Side-chain variants of a minibinder against a RelE/StbE family toxin

The starting design is an 83-residue minibinder that lays two helices against its target, an addiction module toxin of the RelE/StbE family from Pseudomonadota. The structures and binding effects described here, however plausible, are computed predictions and have not been measured.

Target sequence: MKLVWTRLASLDREEIREYIAQDNLAAALALDELMSEKAGWLADHPELGRSGRVTGMREMVAHRHYMLIYDVIGHSLRILRVLHAARQWPPF

Starting design: SKELEEMKEDLRIFRKMAKIFIKLHKKWVENGRDPRGKRRLEILRSMMEDFYLYFKEKYKDAPGGKEIAEKLKEALEEVRAFQ

Computed backbone of the complex, before any changes:
Amino acid sequence: MKLVWTRLASLDREEIREYIAQDNLAAALALDELMSEKAGWLADHPELGRSGRVTGMREMVAHRHYMLIYDVIGHSLRILRVLHAARQWPPF
Amino acid sequence: SKELEEMKEDLRIFRKMAKIFIKLHKKWVENGRDPRGKRRLEILRSMMEDFYLYFKEKYKDAPGGKEIAEKLKEALEEVRAFQ
Repeated sequence: MKLVWTRLASLDREEIREYIAQDNLAAALALDELMSEKAGWLADHPELGRSGRVTGMREMVAHRHYMLIYDVIGHSLRILRVLHAARQWPPF
Repeated sequence: SKELEEMKEDLRIFRKMAKIFIKLHKKWVENGRDPRGKRRLEILRSMMEDFYLYFKEKYKDAPGGKEIAEKLKEALEEVRAFQ
């Protein structure tokens, strides 16, 4: 399945990298690469995410602190957001 | 409860991840243990490890949460047994 990162998901990744890089640039880059690789697994196995609380969206805990929010449209798996796992989703 | 049914769905998915891991690990061994196959298996195991830690903390006080966490651990131990 084709993997797509939306603009918002790409911005989420940038924010996470910047936050972690304040203390450890190597760790920030390693986590970002790891999440990208985990998204690749999701593209191969879209069923490995749970049905999300928003209709049409799915969720996968990709890191103990971060969750991937995605949907499947046609033959594309689209990463819509990368959120902190403790954050409420949907926002309310 | 709705929360319990969500946890049971998580367990079903987690067990599927374990079965996928085991199947691909066997193929990886048969294919001569190539480095790319090794990395893919390491990523899947890390996804399982991270989810287990997340689940355990999120549902530590939920009715049924500890029981399901133990079943997640069983599936993860199956994966950990593969070298």

The binder's first helix rests Ile13, Lys16, Met17 and Ile20 on target Leu48, while its Glu6 and Asp10 pair with target Arg50. The second helix gathers Arg40, Ile43, Leu44 and Met47 around target Trp41, forms salt bridges with target Glu37, Lys38 and Asp44, and continues over the strand bearing target Val61. Each variant is built on and compared with the reference, the best design up to that point.

The first variant puts asparagine in place of binder Phe51, which lies against target Val61. With this change, predicted binding improves, and the variant becomes the reference. Asn51 keeps the contact and adds a hydrogen bond to the Val61 backbone. Elsewhere, binder Ser46 gains a hydrogen bond to target Lys38, and binder Tyr59 loses one to target Arg50. The amide probably helps by satisfying an exposed backbone group, which a phenyl ring cannot do.

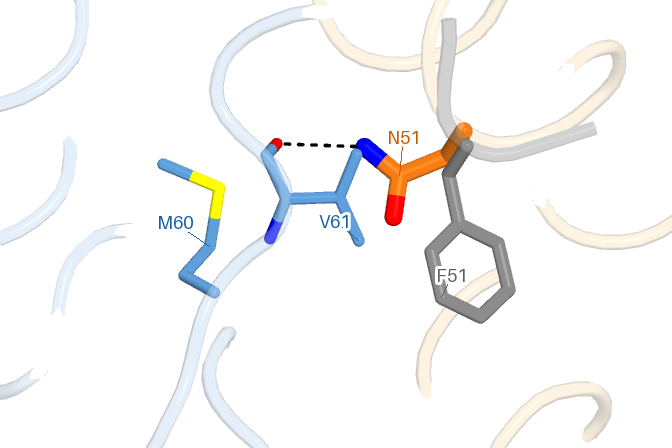
Asparagine (orange) in place of binder Phe51 (gray), with target Met60 and Val61 in blue. In every panel, a dashed line is a polar contact in that particular model; the text follows the consensus of the predictions, so the two can differ.

Next comes tryptophan in place of binder Arg40, which lies along target Trp41, hydrogen-bonds with it through the backbone and pairs with target Asp44. Relative to the reference, this variant is predicted to bind far worse. Trp40 retains the Trp41 contacts and reaches target Gly40, but the salt bridge disappears, as do first-helix contacts with target His45 and Glu47. A bulky neutral ring seems a poor substitute for a positive charge beside the aspartate.

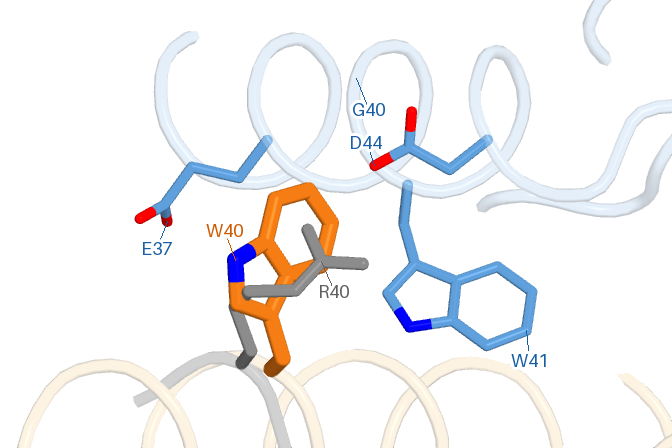
Tryptophan in place of binder Arg40, with target Glu37, Gly40, Trp41 and Asp44.

Lysine in place of binder Ile43 is combined with glutamate in place of Tyr59. The isoleucine sits among target Glu37, Lys38 and Trp41, while the tyrosine only grazes target Arg50. The pair produces much looser predicted binding, and the complex cannot be modelled reliably enough to assign contacts. Burying a charge beside target Lys38 could be costly, although the two changes are not separated.

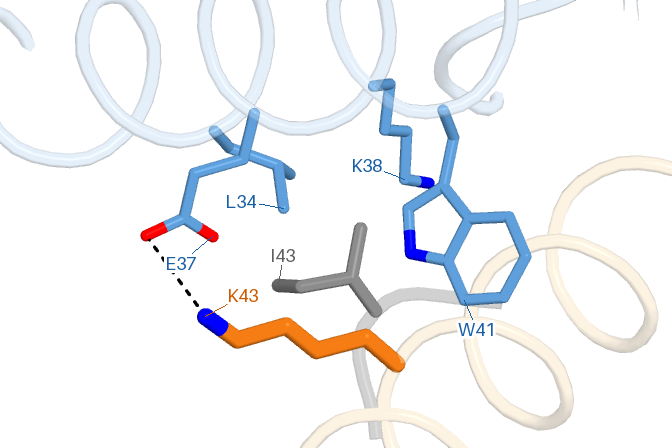
Lysine in place of binder Ile43, with target Leu34, Glu37, Lys38 and Trp41.

Another variant has phenylalanine in place of binder Tyr54, which contacts target Val61 and Met67, and aspartate in place of Phe55, which hardly reaches Val61. Computed binding improves, and both changes enter the reference. Phe54 extends its packing to target Arg50, Ala85 and Trp89. Binder Asp55 forms a salt bridge with that arginine and Asn51 hydrogen-bonds to it, while Glu6 and Ile13 cease to lean on it. The gain may come from the new charge pair, the broader packing or both.

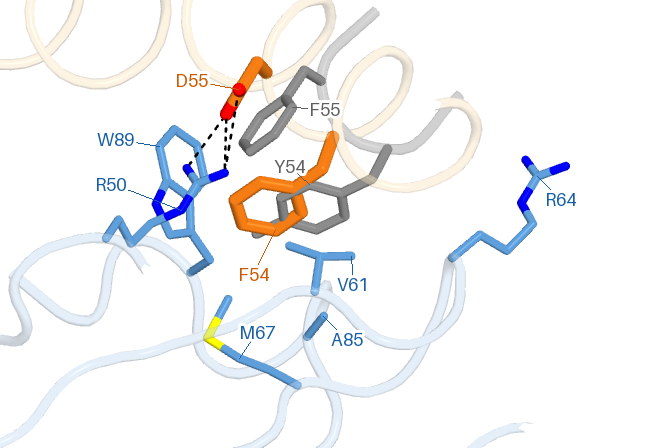
Phenylalanine and aspartate in place of binder Tyr54 and Phe55, with target Arg50, Val61, Arg64, Met67, Ala85 and Trp89.

Valine in place of binder Ser46 accompanies alanine in place of Phe54. The serine hydrogen-bonds to target Lys38, and the ring spans target Arg50, Val61, Met67, Ala85 and Trp89. Relative to the reference, the variant is expected to bind worse. Val46 merely brushes the lysine, Ala54 reaches only Val61, and binder Asn51 loses its bond to Arg50. Removing both a hydroxyl and a broad packing surface plausibly explains the decline.

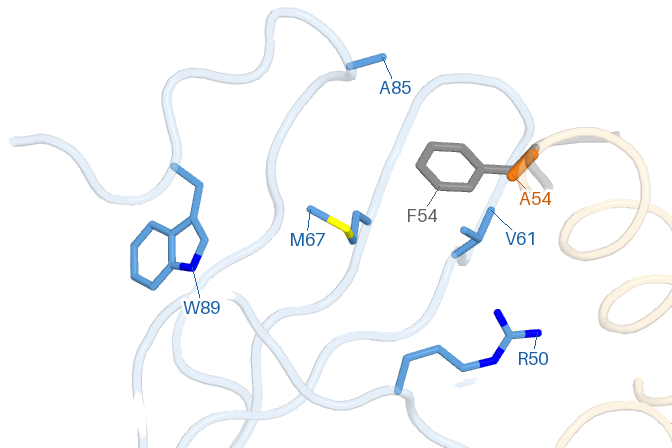
Alanine in place of binder Phe54, with target Arg50, Val61, Met67, Ala85 and Trp89.

Tryptophan is then tried in place of binder Met47, which fits between target Lys38, Trp41 and Met60. The change produces far looser binding in the prediction. Trp47 keeps these neighbours and adds target Leu42 and Leu48, but binder Arg40 loses its backbone hydrogen bond and Phe54 leaves target Met67. The large ring probably crowds the site and displaces its neighbours, so touching more of the target need not mean fitting it better.

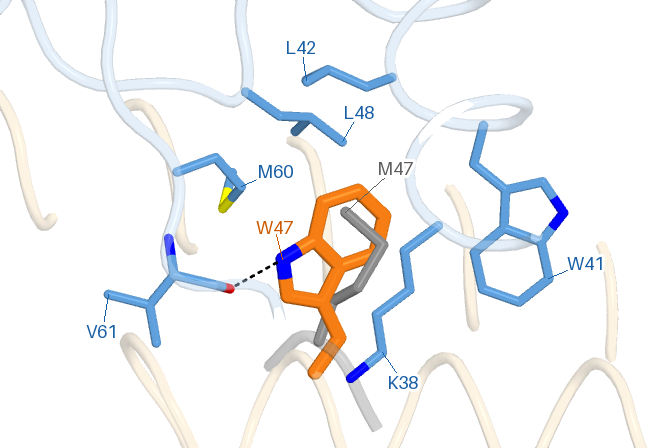
Tryptophan in place of binder Met47, with target Lys38, Trp41, Leu42, Leu48, Met60 and Val61.

The next change is histidine in place of binder Ser46, a hydrogen-bond partner of target Lys38. Predicted binding is essentially unaffected, and the serine stays. His46 makes only glancing contact with target Leu34 and Lys38. The lost bond appears to be worth little, perhaps because binder Asp50 already pairs with the lysine.

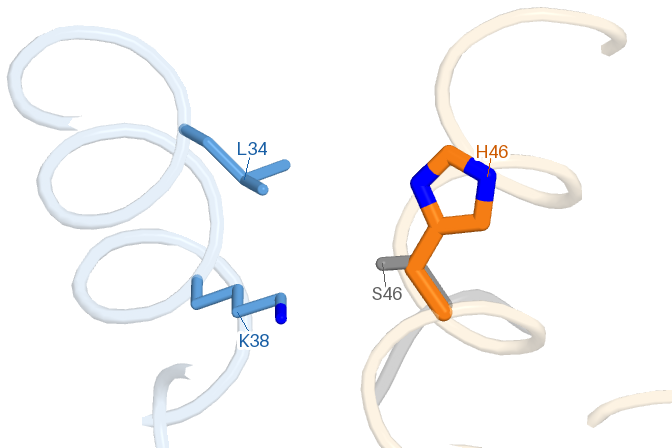
Histidine in place of binder Ser46, with target Leu34 and Lys38.

Tyrosine in place of binder Ile13, which rests on target Leu48, is paired with isoleucine in place of Arg40, the partner of target Trp41 and Asp44. Against the reference, this variant is predicted to bind far worse. No dependable arrangement of the complex emerges. Isoleucine cannot form the salt bridge and tyrosine may be too large for its site, but either explanation is conjecture.

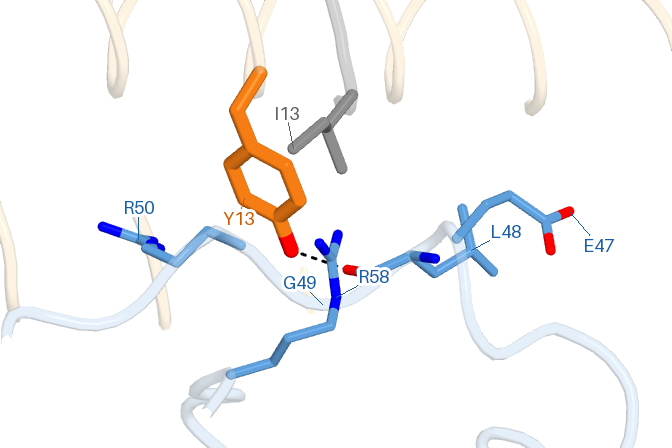
Tyrosine in place of binder Ile13, with target Glu47, Leu48, Gly49, Arg50 and Arg58.

A further variant carries valine in place of binder Ile43 and proline in place of Asn51. The isoleucine contacts target Glu37, Lys38 and Trp41, and the asparagine bonds to target Arg50 and the Val61 backbone. Together they produce looser computed binding. Val43 keeps its predecessor's contacts and adds target Leu34, whereas Pro51 has no lasting contact. Binder Ser46 and Asp50 also release target Lys38. Despite some new contacts elsewhere, proline is the likelier cause, since it removes the side-chain amide and tends to distort a helix.

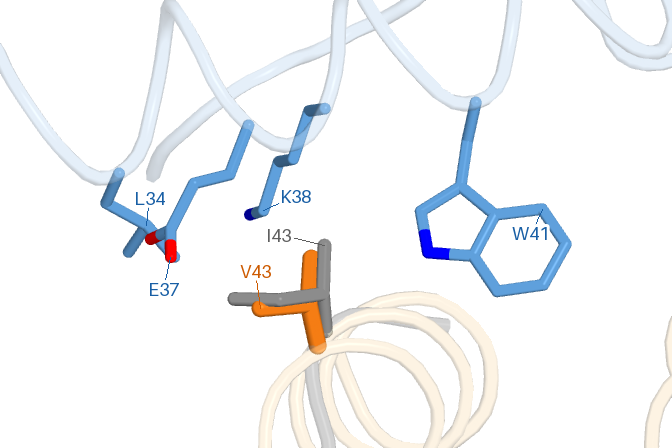
Valine in place of binder Ile43, with target Leu34, Glu37, Lys38 and Trp41.

Valine in place of binder Ile13, on target Leu48, comes with isoleucine in place of Met47, among target Lys38, Trp41 and Met60. Modelled binding is about the same, and the reference is kept. Both new residues retain the old partners, although binder Ile20 slips off Leu48. These sites seem to accept aliphatic side chains of roughly the original size.

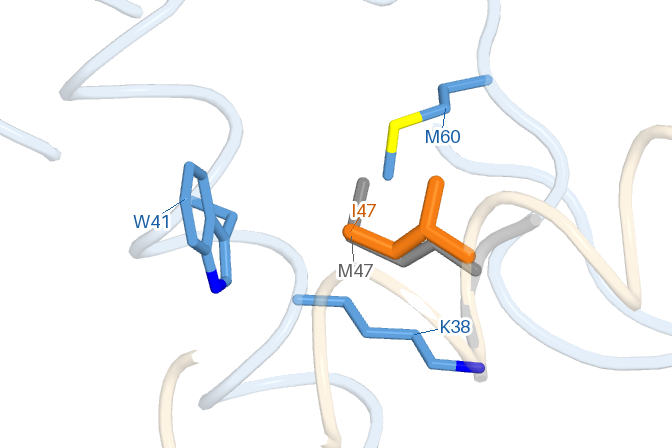
Isoleucine in place of binder Met47, with target Lys38, Trp41 and Met60.

Proline in place of binder Asp10 is tested with glutamate in place of Ser46. The aspartate pairs with target Arg50, and the serine bonds to target Lys38. Relative to the reference, the variant is expected to bind worse. Glu46 forms a salt bridge with the lysine, but Pro10 makes no stable contact, and binder Asn51 also lets go of Arg50. A weaker hold on that arginine, possibly with strain in the first helix, appears to outweigh the new interactions.

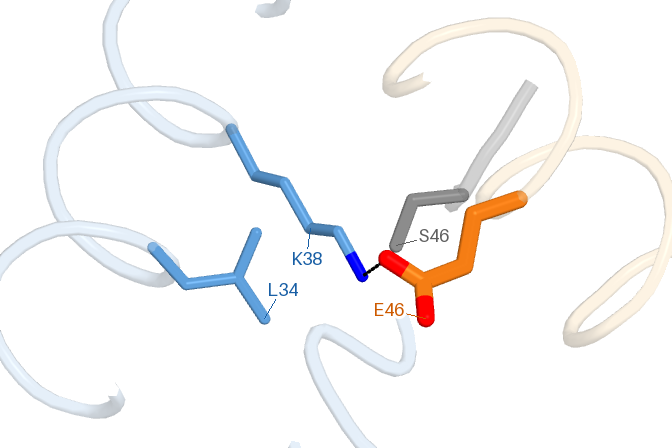
Glutamate in place of binder Ser46, with target Leu34 and Lys38.

Glutamate in place of binder Asp10, which pairs with target Arg50, is joined by tyrosine in place of Phe54, which covers the patch around target Val61. The pair produces roughly equivalent predicted binding and is not carried forward. Glu10 preserves the salt bridge, and Tyr54 touches target Arg50, Val61 and Met67 but not Ala85 or Trp89. Either ring seems adequate, which hints that binder Asp55 mattered more in the earlier gain, though it is not tested alone.

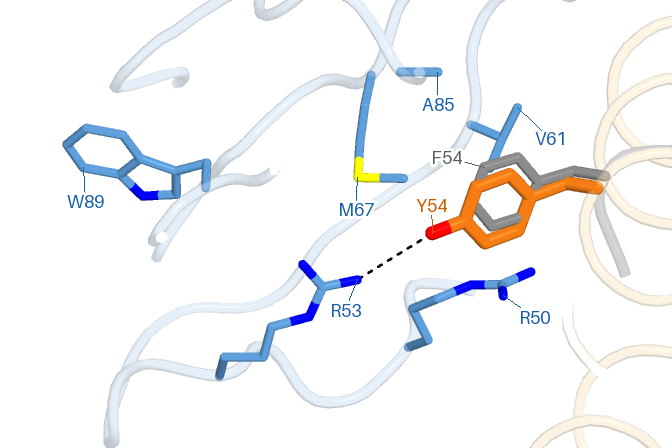
Tyrosine in place of binder Phe54, with target Arg50, Arg53, Val61, Met67, Ala85 and Trp89.

The following variant has histidine in place of binder Leu24 and valine in place of Ile43. Both old residues touch target Trp41, and the isoleucine also meets target Glu37 and Lys38. Predicted binding improves, and this variant becomes the reference. His24 stays against the tryptophan and Val43 again adds target Leu34, while binder Met47 loses touch with Trp41. A better fit around the target helix is plausible, but neither change can be credited alone. The result also supports blaming proline in the earlier Val43 variant.

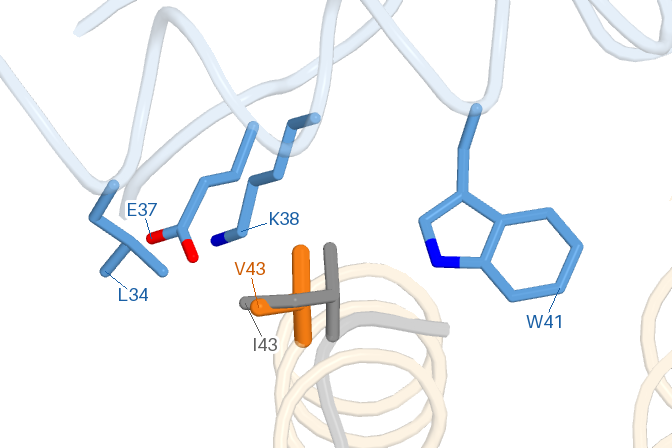
Valine in place of binder Ile43, with target Leu34, Glu37, Lys38 and Trp41.

Lysine in place of binder Arg40 is coupled with arginine in place of Lys58. Arg40 engages target Trp41 and Asp44, while Lys58 lies near the like charge of target Arg50. Relative to the reference, the variant is computed to bind about equally well. Lys40 reproduces the packing, backbone bond and salt bridge, suggesting that a long cationic side chain is what counts there. Arg58 sits near both target Arg50 and Arg53, and binder Phe54 loses its Arg50 contact.

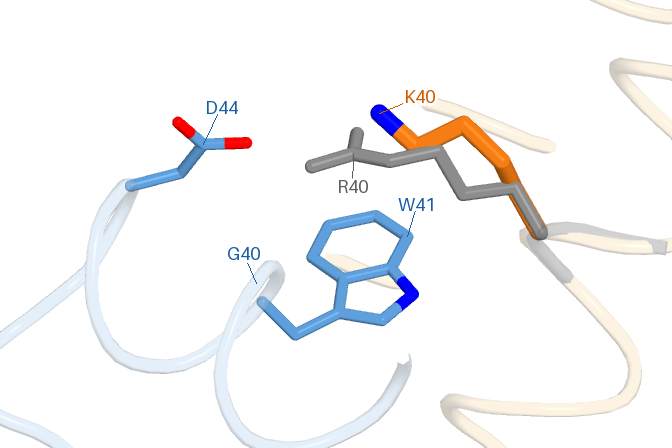
Lysine in place of binder Arg40, with target Gly40, Trp41 and Asp44.

Isoleucine in place of binder Lys16, which lies across target Glu47 and Leu48, accompanies asparagine in place of Glu57, which has no persistent target contact. The changes produce comparable modelled binding, and neither is retained. Ile16 only skims those target residues, Asn57 remains unengaged, and binder Ile20 parts from target Trp41. The packing lost here apparently contributes little.

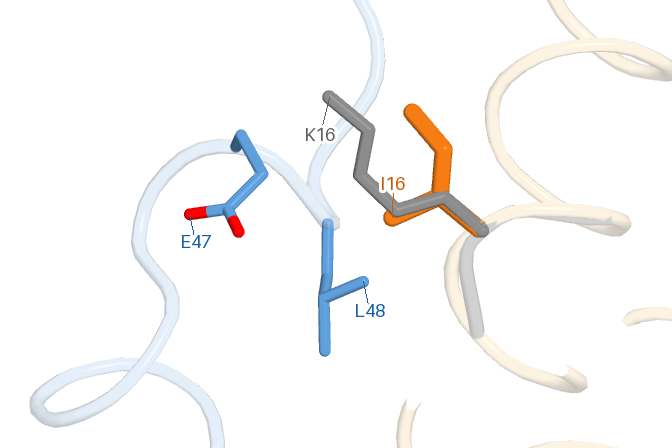
Isoleucine in place of binder Lys16, with target Glu47 and Leu48.

Methionine in place of binder Lys16, on target Glu47 and Leu48, is combined with proline in place of Asp50, which pairs with target Lys38 and touches target His63. Predicted binding suffers greatly. Met16 keeps only Glu47, Pro50 holds no contact, and neighbouring Asn51 loses its grip on target Arg50 and Val61. Gains elsewhere, including a hydrogen bond from binder His24 to target His45, do not compensate. Proline probably deforms the helix as well as removing the salt bridge, although methionine may share the cost.

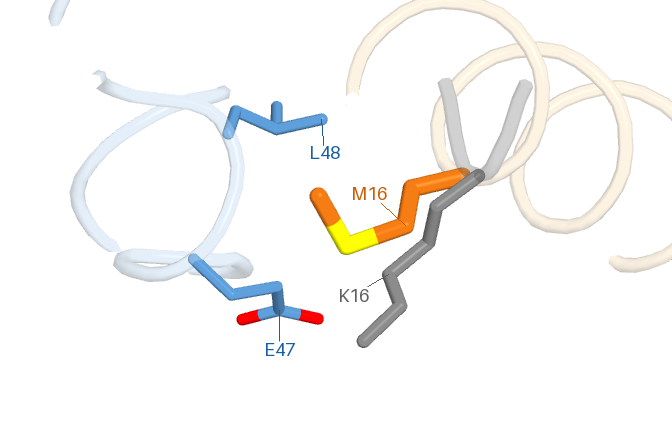
Methionine in place of binder Lys16, with target Glu47 and Leu48.

The best design overall carries His24, Val43, Asn51, Phe54 and Asp55. It is predicted to bind far better than the starting design, and its interface is modelled with confidence.

Final design: SKELEEMKEDLRIFRKMAKIFIKHHKKWVENGRDPRGKRRLEVLRSMMEDNYLFDKEKYKDAPGGKEIAEKLKEALEEVRAFQ

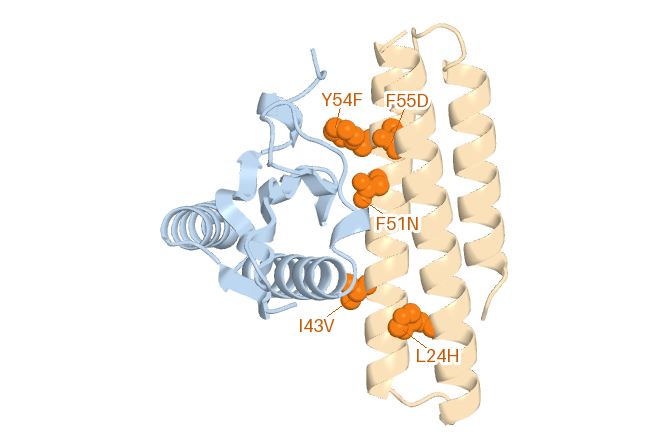
The final complex, with the target pale blue, the binder pale orange and the side chains that differ from the start as orange spheres.

The predictions favor a binder that covers target Trp41, Leu48 and Met60 with moderately sized side chains. Binder positions 13, 17, 20, 43, 44 and 47 supply this hydrophobic surface, with methionine or isoleucine at 47, and with valine at 43 accompanied by histidine at 24. Position 40 suits arginine or lysine, which can lie along target Trp41 and reach Asp44. Over target Val61, the preferred residues are asparagine at 51, for its bond to the backbone, and an aromatic ring at 54. Acidic residues at 10 and 55 complement target Arg50, and aspartate at 50 complements target Lys38, while positions 16, 46 and 57 appear more tolerant. The predictions disfavor tryptophan at 40 or 47 and, on the evidence of paired changes, loss of the charge at 40, lysine at 43, alanine at 54 and proline within either interface helix.